Designing a Minibinder for a JAB1/MPN/MOV34 Domain

The binder covers a patch of the target formed mainly by one helix and a nearby loop. The helix, running from Pro60 to Lys72, shows greasy side chains (Phe63, Leu64, Leu67) beside charged ones (Glu61, Lys65, Glu71, Lys72). The loop contributes Trp101, Pro102 and Asp104, with Leu100 at its edge and Phe77 on a neighboring strand. A partner here must cover grease and answer charges of both signs.

The target is the JAB1/MPN/MOV34 metalloenzyme domain-containing protein from an unclassified Candidatus Bathyarchaeota, possibly one domain of it.

Target sequence: MILRITREQNRLLLKETRKRWPEEACGLLFGDVSGKEAVVKKVVMVRNVLESPTNFQVDPEEFLKELSKAEKEGMQFIGFFHSHPAAPQPSPTDVRYMRLWPGDIWLVISSVDYSMKAYRIVDDELAGLHVEITDE

The starting design is an 89-residue helical minibinder. Its helix 1 lies over Pro60, Leu64 and the loop, while helix 2 faces Lys65, Ser68 and Glu71.

Starting design: MSFYKYLILLYQLLQYLAGKDGDVSDEQFDLVVDFLERAKKSDASGEFTDEIEEFIAELKNSKLSKKEKIKMAADFVDELIDKYEKKKQ

Structure prediction before any mutation:
């Protein structure tokens, strides 16, 4: 599976990561999902209820409100974005949270070097996936 | 979004609303009802559809406070999650 984000979405994600530092930024990804690719059409920045530089949890009220809006617009939930104050990989605590969302995509952005990687839980194991930045 | 994922997300919202100080707003309650309806519609097997529909009707007809209804809904959704997980074993 490939996660596709636009150049402008990439710019917005990096901007949010800088803006929220030293706290972890987080957000929701919506768009079109098929068996081979997830195409992000909408990025929604949401409150990190932990207000922590090392951990995050998406505000469940914001999540459901934004999910309702996105579904009414004909989009599917793809997964989450969050920033991380080291390499762009989830912490053990993050992975426990991710296990509640098997198959959904987790885009992780380093707040140190602004690199990004994507992951999902497949068969209860963490798996990486390819991120492609597109012009549209 | 799958039936199980709707239940997990709804339970997280319900626990948040039940555990915070203050009253539950009309908007927050409407969100809970909206997502109970979405969960019902996502039940492809139909196994839980009637149970969820009856529960929604109970919430709407009850004279309980919104906070009490949220706690009742949390218990209901927790039970649905348990039933769903037991069937997967």
């Amino acid at each position: 599976m490939i996660l596709r984000i636009t150049r402008e979405q990439n710019r917005l994600l990096l901007k949010e990561t800088r803006k929220r530092w030293p706290e972890e930024a987080c957000g929701l990804l919506f768009g079109d999902v098929s068996g081979k690719e997830a195409v992000v059409k909408k990025v929604v920045m949401v409150r990190n209820v932990l207000e922590s530089p090392t951990n995050f949890q998406v505000d469940p009220e914001e999540f459901l409100k934004e999910l309702s809006k996105a579904e009414k617009e004909g989009m599917q939930f793809i997964g989450f974005f969050h920033s991380h104050p080291a390499a762009p990989q989830p912490s053990p605590t993050d992975v426990r949270y991710m296990r509640l969302w098997p198959g959904d995509i987790w885009l992780v952005i380093s707040s140190v070097d602004y690199s990004m990687k994507a992951y999902r839980i497949v068969d209860d194991e963490l798996a990486g996936l390819h991120v492609e930045i597109t012009d549209e | 979004m799958s039936f199980y994922k709707y239940l997990i997300l709804l339970y997280q919202l319900l626990q948040y609303l039940a555990g915070k100080d203050g009253d539950v707003s009309d908007e927050q309650f409407d969100l809970v009802v909206d997502f109970l309806e979405r969960a019902k519609k996502s039940d492809a097997s139909g196994e839980f559809t009637d149970e969820i529909e009856e529960f929604i009707a109970e919430l709407k007809n009850s004279k309980l406070s919104k906070k009490e209804k949220i706690k009742m809904a949390a218990d209901f959704v927790d039970e649905l999650i348990d039933k769903y997980e037991k069937k997967k074993q």

All structures here are computed models, and whether each swap helps or hurts is likewise a computed prediction that no experiment has checked. Each round starts from the baseline, the best design so far.

1. Problem: Binder residue 5 is on helix 1 near the target's loop, and residue 28 is on helix 2 near Glu61. What does Lys5Val/Gln28Tyr do?

Solution: The pair is predicted to impair binding, so the baseline stays. Lys5 had a hydrogen bond to the backbone of Pro102 and a salt bridge with Asp104; Gln28 had a hydrogen bond to Glu61. The model doesn't place the new side chains reliably, but valine can't offer Asp104 a charge, which may be part of the cost.

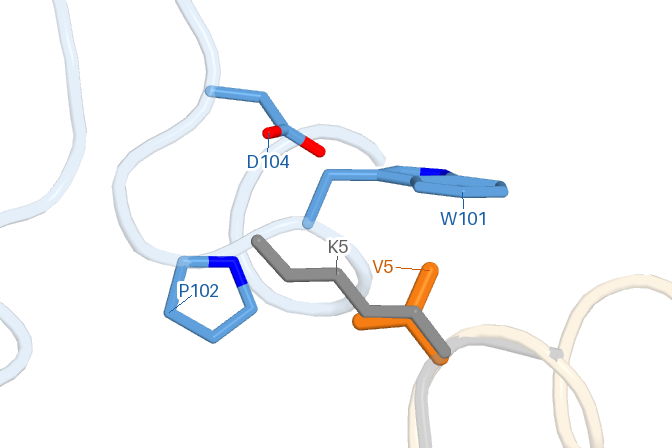
Close-up of Lys5Val laid onto the earlier design's pose, with the old side chain gray, the new one orange and target residues Trp101, Pro102 and Asp104 blue. Throughout, dashed lines are the polar contacts of just the one model drawn; the discussion ignores those that don't recur across predictions.

2. Problem: Residue 6, on helix 1, faces the target's Glu71. How does Tyr6Arg compare with tyrosine?

Solution: Tyr6Arg is favored by the calculation and joins the baseline. Tyr6 made a hydrogen bond to Glu71; Arg6 makes a salt bridge with it. This swap was made alone, so the likely reason is simple: a positive side chain suits an acidic partner.

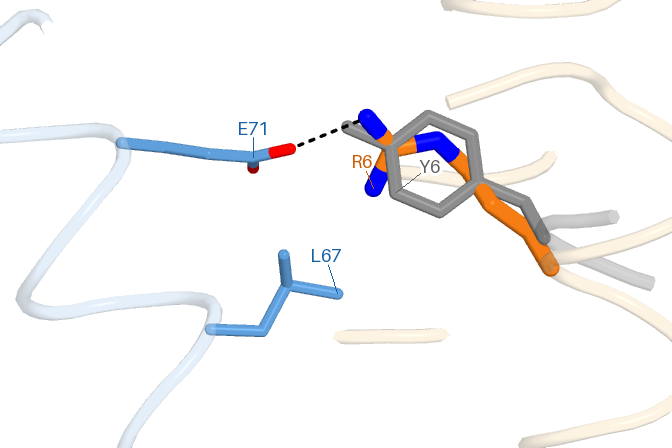
Close-up of Tyr6Arg with target residues Leu67 and Glu71.

3. Problem: Farther along helix 1, residues 12 and 16 lie near Pro60. What follows from Gln12Glu/Tyr16Arg?

Solution: Predicted binding is improved, and both swaps carry forward. Residue 12 only grazes the target before and after. Arg16 keeps Tyr16's packing against Pro60 and adds a salt bridge with Asp59, though it also sits near the like-charged Arg47. Elsewhere, Asp34 and Arg38 of the binder gain contacts with Lys72, while Leu13 loses Pro60. The added charge pairing may help, but the two swaps can't be separated.

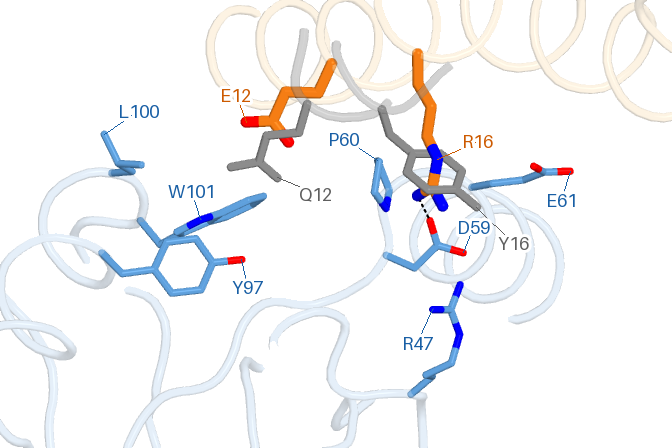
Close-up of Tyr16Arg and Gln12Glu with target residues including Arg47, Asp59, Pro60 and Trp101.

4. Problem: Can three contact positions take close or smaller relatives, as in Lys5Arg/Leu13Ile on helix 1 with Glu27Ala on helix 2?

Solution: The set is predicted to be strongly harmful, and the baseline is kept. Arg5 still packs on Trp101 but loses the links to Pro102 and Asp104. Ile13 keeps Glu61 and Leu64 and adds Pro60. Ala27 gives up the salt bridge between Glu27 and the target's Lys65. Alanine has no charge to offer that lysine, a probable part of the loss, though no single swap can be blamed.

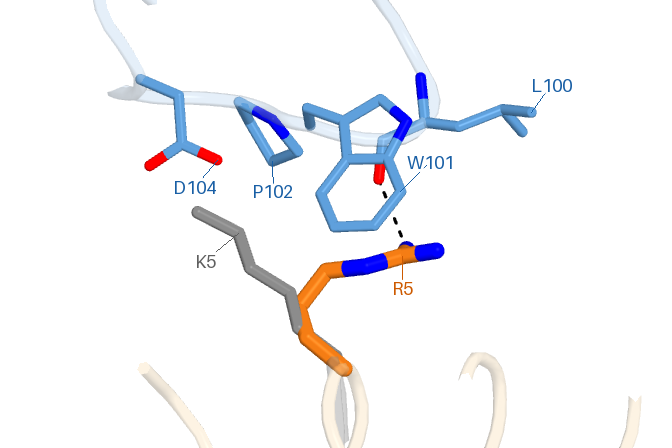
Close-up of Lys5Arg with target residues Leu100, Trp101, Pro102 and Asp104.

5. Problem: Helix 1 offers two greasy positions, 3 and 13. What if they trade sizes, through Phe3Leu/Leu13Phe?

Solution: The calculation favors this pair, which enters the baseline. Residue 3 has no lasting target contact in either form, and residue 13 packs on Glu61 and Leu64 in both. The contacts therefore don't explain the gain, and neither swap can claim it.

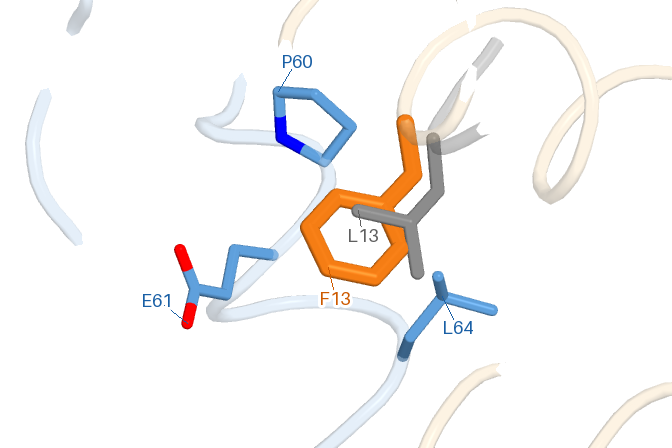
Close-up of Leu13Phe with target residues Pro60, Glu61 and Leu64.

6. Problem: Residues 5 and 6 both carry positive charge beside acidic target residues. What does Lys5Leu/Arg6Leu do?

Solution: Binding is predicted to be greatly reduced, so neither leucine is kept. In the baseline, Lys5 reaches Trp101, Pro102 and Asp104, and Arg6 pairs with Glu71. The leucines have no dependable modelled position. Leucine can't replace arginine's charge opposite Glu71, which probably contributes, though the swaps came together.

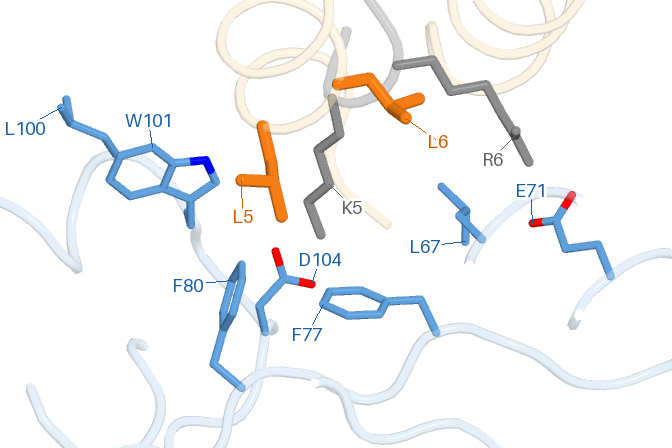
Close-up of Lys5Leu and Arg6Leu with target residues including Leu67, Glu71, Trp101 and Asp104.

7. Problem: What happens with Phe13Leu on helix 1, Lys20Ser in the following loop and Phe35Ala on helix 2?

Solution: The trio is predicted to be helpful, and all three swaps become part of the baseline. Leu13 packs on Glu61 and Leu64 just as Phe13 did, and residue 20 has no lasting target contact. Ala35 loses most of Phe35's packing on Leu64 and Leu67, while the binder's Leu31 gains contact with Glu61. These changes don't clearly account for the improvement.

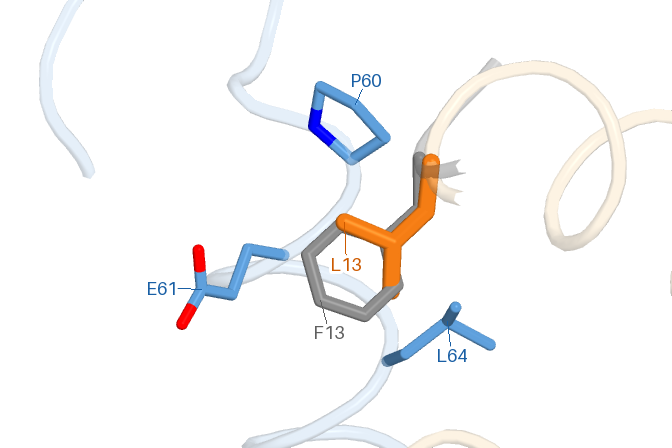
Close-up of Phe13Leu with target residues Pro60, Glu61 and Leu64.

8. Problem: Does residue 12, on helix 1 against Pro60, need its acid? Glu12Ala tests this alone.

Solution: Predicted binding is unchanged, and the baseline keeps Glu12. Both side chains pack on Pro60. Since proline's side chain carries no charge, the acid probably has little to pair with here.

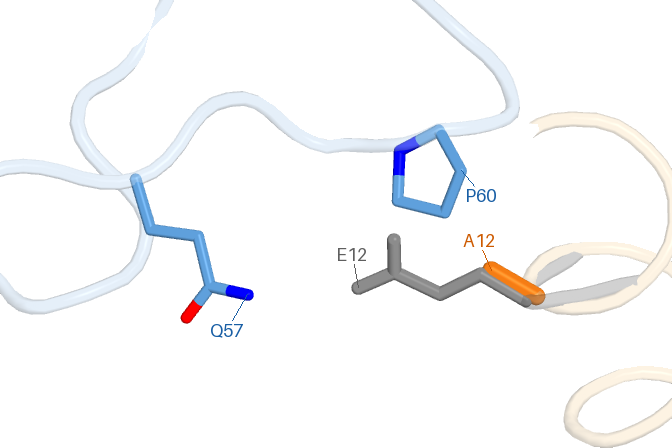
Close-up of Glu12Ala with target residues Gln57 and Pro60.

9. Problem: Helix 2 places Glu27 near Lys65 and Arg38 near Glu71. What does Glu27Pro/Arg38Phe do?

Solution: This pair is disfavored by the calculation, leaving the baseline as it was. Pro27 loses the salt bridge with Lys65. Phe38 packs on Glu71 and Lys72 but gives up Arg38's hydrogen bond to Ser68 and salt bridge with Glu71. The loss of charge pairing at both sites is a plausible cause, with the shares unknown.

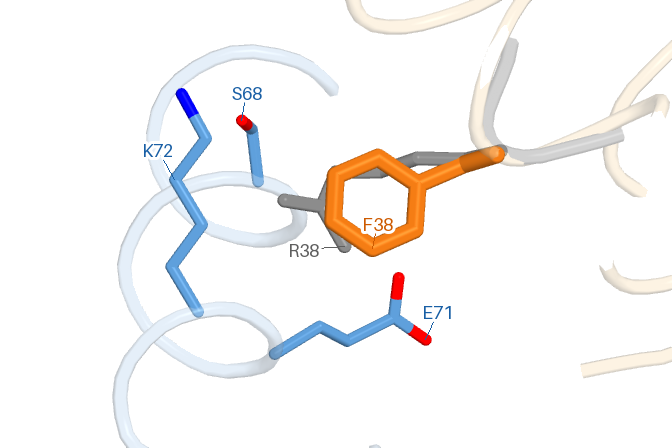
Close-up of Arg38Phe with target residues Ser68, Glu71 and Lys72.

10. Problem: The binder's first residue lies over target grease. What is the effect of Met1Asn, together with Glu12Asp/Leu13Ile on helix 1?

Solution: The calculation strongly disfavors the set, and the baseline is unchanged. Met1 had packed on Phe63, Leu67 and Phe77, Glu12 on Pro60, and Leu13 on Glu61 and Leu64. None of the replacements is placed dependably. Polar asparagine is a poor match for Met1's greasy neighbors, a likely but unisolated part of the loss.

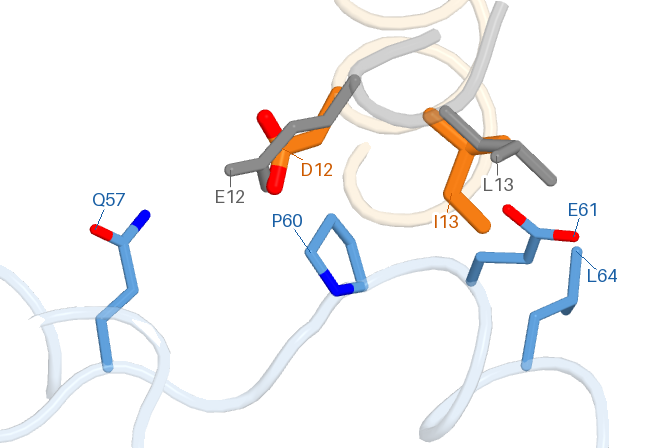
Close-up of Leu13Ile and Glu12Asp with target residues Gln57, Pro60, Glu61 and Leu64.

11. Problem: How does the baseline respond to Lys5Ser/Leu13Phe on helix 1 and Glu79Asn on helix 4?

Solution: Binding is predicted to improve, and all three swaps carry forward. Ser5 still packs on Trp101 but exchanges Lys5's links to Pro102 and Asp104 for a hydrogen bond to the backbone of Leu100. Phe13 keeps Leu13's contacts, and residue 79 has no lasting target contact. The binder's Tyr4 gains Leu100, while Gln28 and Leu31 lose Glu61 and Asp34 loses Lys72. With contacts both won and lost, the reason stays open.

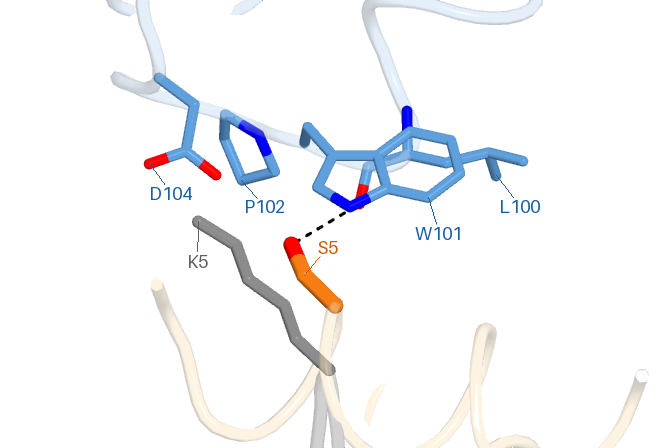
Close-up of Lys5Ser with target residues Leu100, Trp101, Pro102 and Asp104.

12. Problem: Helix 1 holds Leu9 over the greasy patch and Arg16 by Asp59. What does Leu9Val/Arg16Gln change?

Solution: The pair is predicted to be harmless, with no gain to carry forward. Val9 keeps the packing on Pro60, Phe63 and Leu64 and adds Trp101. Gln16 loses the salt bridge with Asp59 and only grazes its surroundings. Valine is also greasy, which may be why it serves at position 9.

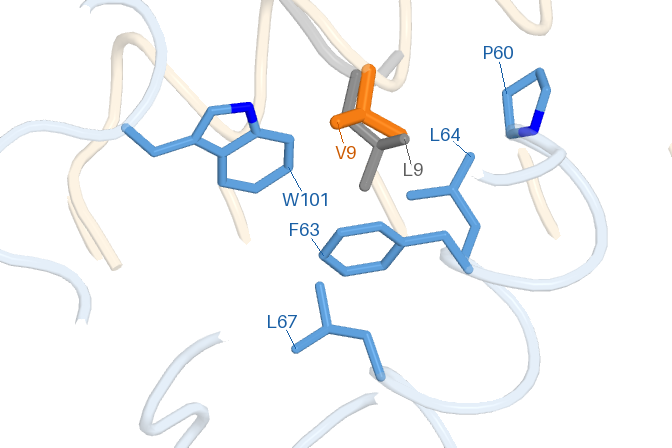
Close-up of Leu9Val with target residues including Pro60, Phe63, Leu64 and Trp101.

13. Problem: What do swaps away from the target do, here Glu37Ser on helix 2 and Lys88His on helix 4?

Solution: The calculation sees no real difference, and the baseline stands. Neither position has a lasting target contact before or after, which probably explains the flat result. The binder's Phe13 gains packing on Pro60, without visible benefit.

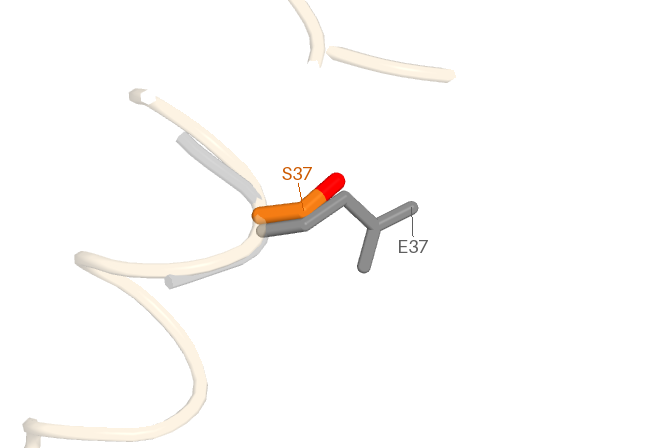
Close-up of Glu37Ser, with no target residue close enough to be drawn.

14. Problem: What becomes of the interface with Ser5Asn/Arg6Phe on helix 1 and Ala35Lys on helix 2?

Solution: The trio is predicted to impair binding severely, so the baseline remains. Asn5 keeps Trp101 and hydrogen-bonds to Asp104 and the backbone of Pro102, no longer to that of Leu100. Lys35 packs on Leu64 and hydrogen-bonds to Ser68. Phe6 packs on Leu64 and Leu67 but loses the salt bridge with Glu71. Phe13 gains Pro60, while Met1, Tyr4 and Glu27 lose contacts with Leu67, Leu100 and Lys65. Leaving Glu71 without its positive partner is a likely contributor.

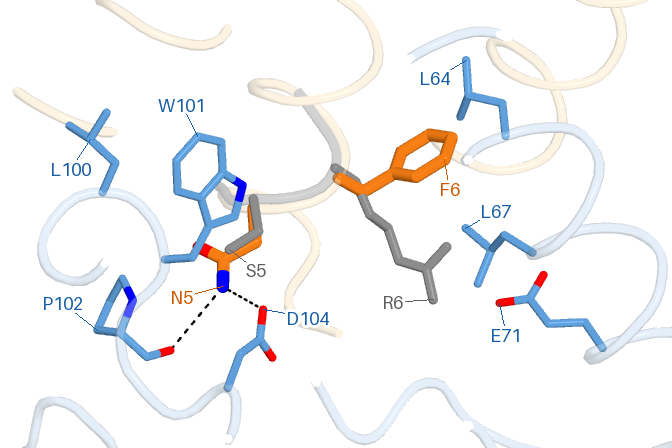
Close-up of Ser5Asn and Arg6Phe with target residues including Leu64, Glu71, Trp101 and Asp104.

15. Problem: Can helix 1 take three related side chains at once, as Leu9Ile/Phe13Tyr/Arg16Gln?

Solution: Predicted binding stays level, and the baseline is retained. Ile9 keeps Pro60 and Phe63 but loses Leu64. Tyr13 keeps Phe13's packing, adds Pro60 and hydrogen-bonds to Glu61. Gln16 has a hydrogen bond to Asp59 in place of the salt bridge. The similar character of the new side chains may explain the small effect.

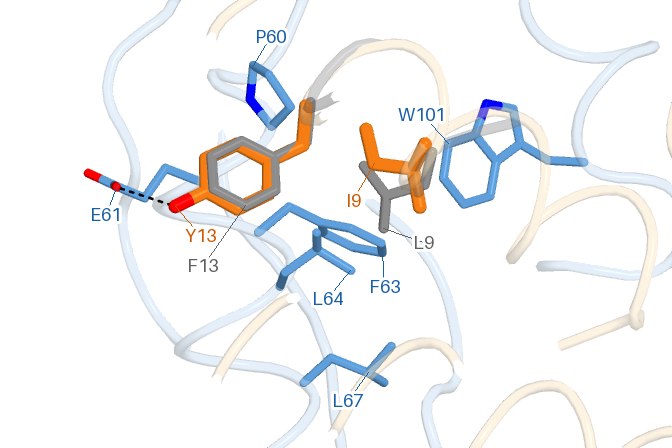
Close-up of Leu9Ile and Phe13Tyr with target residues including Pro60, Glu61, Phe63 and Leu64.

16. Problem: Tyr4 and Ser5 sit on helix 1 near Leu100 and Trp101. What does Tyr4Ile/Ser5Leu do?

Solution: This pair is predicted to be harmful, and the baseline keeps both original residues. Ile4 loses the packing on Leu100. Leu5 still packs on Trp101 but drops the hydrogen bond to the backbone of Leu100, which a leucine side chain can't make. That loss may matter, though the swaps aren't separated.

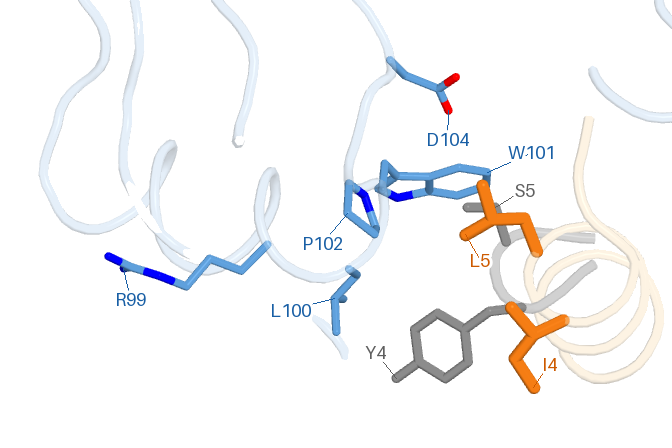
Close-up of Ser5Leu and Tyr4Ile with target residues including Leu100, Trp101 and Asp104.

17. Problem: What if aromatics replace Leu10 on helix 1 and Arg38 on helix 2, as Leu10Phe/Arg38Phe?

Solution: Predicted binding is reduced, and the baseline holds. Residue 10 merely grazes Leu64 in both forms. Phe38 packs on Glu71 and Lys72 but loses Ser68 and the salt bridge with Glu71. Met1's backbone gains a hydrogen bond to Asp104 and Asp34 a salt bridge with Lys72, while Tyr4 loses Leu100. An uncharged ring can't pair with Glu71 as arginine does, a probable factor.

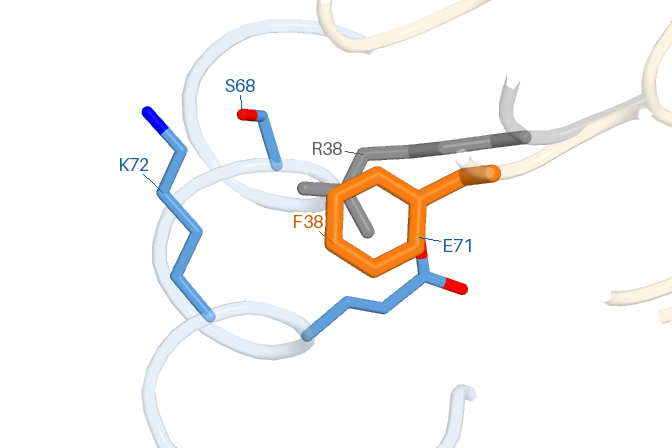
Close-up of Arg38Phe with target residues Ser68, Glu71 and Lys72.

18. Problem: What does a large aromatic do at position 16 of helix 1? Arg16Trp is made alone.

Solution: The swap is predicted to make little difference, and Arg16 stays. Trp16 loses both the salt bridge with Asp59 and the packing on Pro60, barely reaching Glu61. The salt bridge thus seems to add little to the prediction.

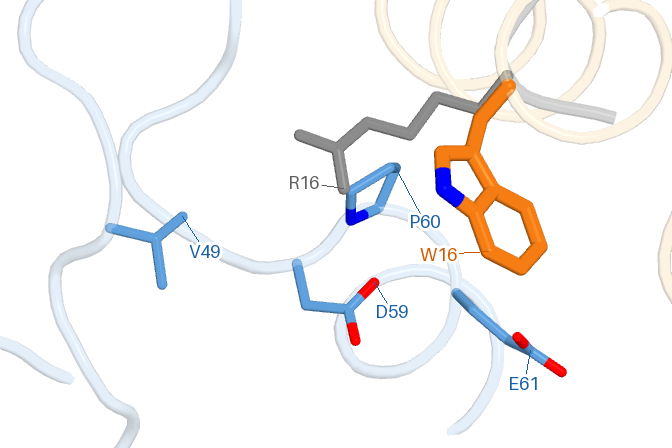
Close-up of Arg16Trp with target residues Val49, Asp59, Pro60 and Glu61.

The best design overall is the baseline set in round 11, predicted to bind far better than the start. It carries Phe3Leu, Lys5Ser, Tyr6Arg, Gln12Glu, Leu13Phe, Tyr16Arg, Lys20Ser, Phe35Ala and Glu79Asn.

Final design: MSLYSRLILLYEFLQRLAGSDGDVSDEQFDLVVDALERAKKSDASGEFTDEIEEFIAELKNSKLSKKEKIKMAADFVDNLIDKYEKKKQ

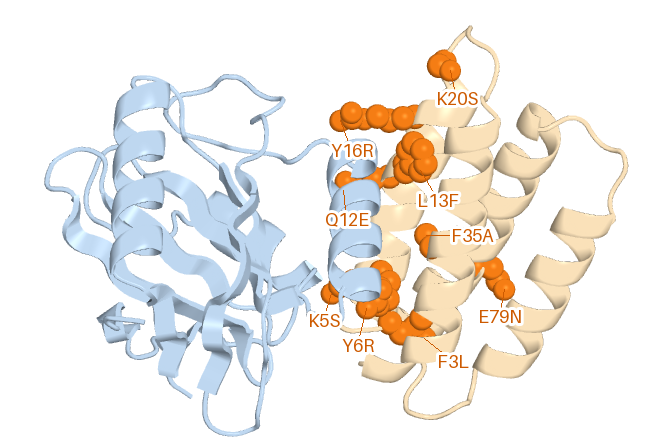
The whole final complex, target pale blue and binder pale orange, with the side chains that differ from the start as orange spheres.

What this target wants from a binder

The predictions favor a positive side chain at binder position 6, opposite Glu71. Arginine there improved predicted binding on its own, and both sets that removed it fared much worse. Arginine at 38 meets the same acid, and both pairs containing phenylalanine there were disfavored. Glutamate at 27 suits Lys65; alanine and proline appeared only in disfavored sets.

The greasy surface favors methionine at 1 and a greasy residue at 9, where leucine, valine and isoleucine all seem acceptable. Position 13 takes leucine, phenylalanine or tyrosine, while isoleucine appeared only in strongly disfavored sets. Near Leu100 and Trp101, tyrosine at 4 and serine at 5 belong to the best design. Valine, arginine, leucine and asparagine at 5 all came in disfavored sets, but never alone.

Positions 12 and 16 are forgiving: alanine matches glutamate at 12, and tryptophan matches arginine at 16. The predictions advise against giving up the charges facing Glu71 and Lys65, or putting a polar residue at position 1. Except at positions 6, 12 and 16, these lessons rest on swaps made together, so they are leads to test one at a time.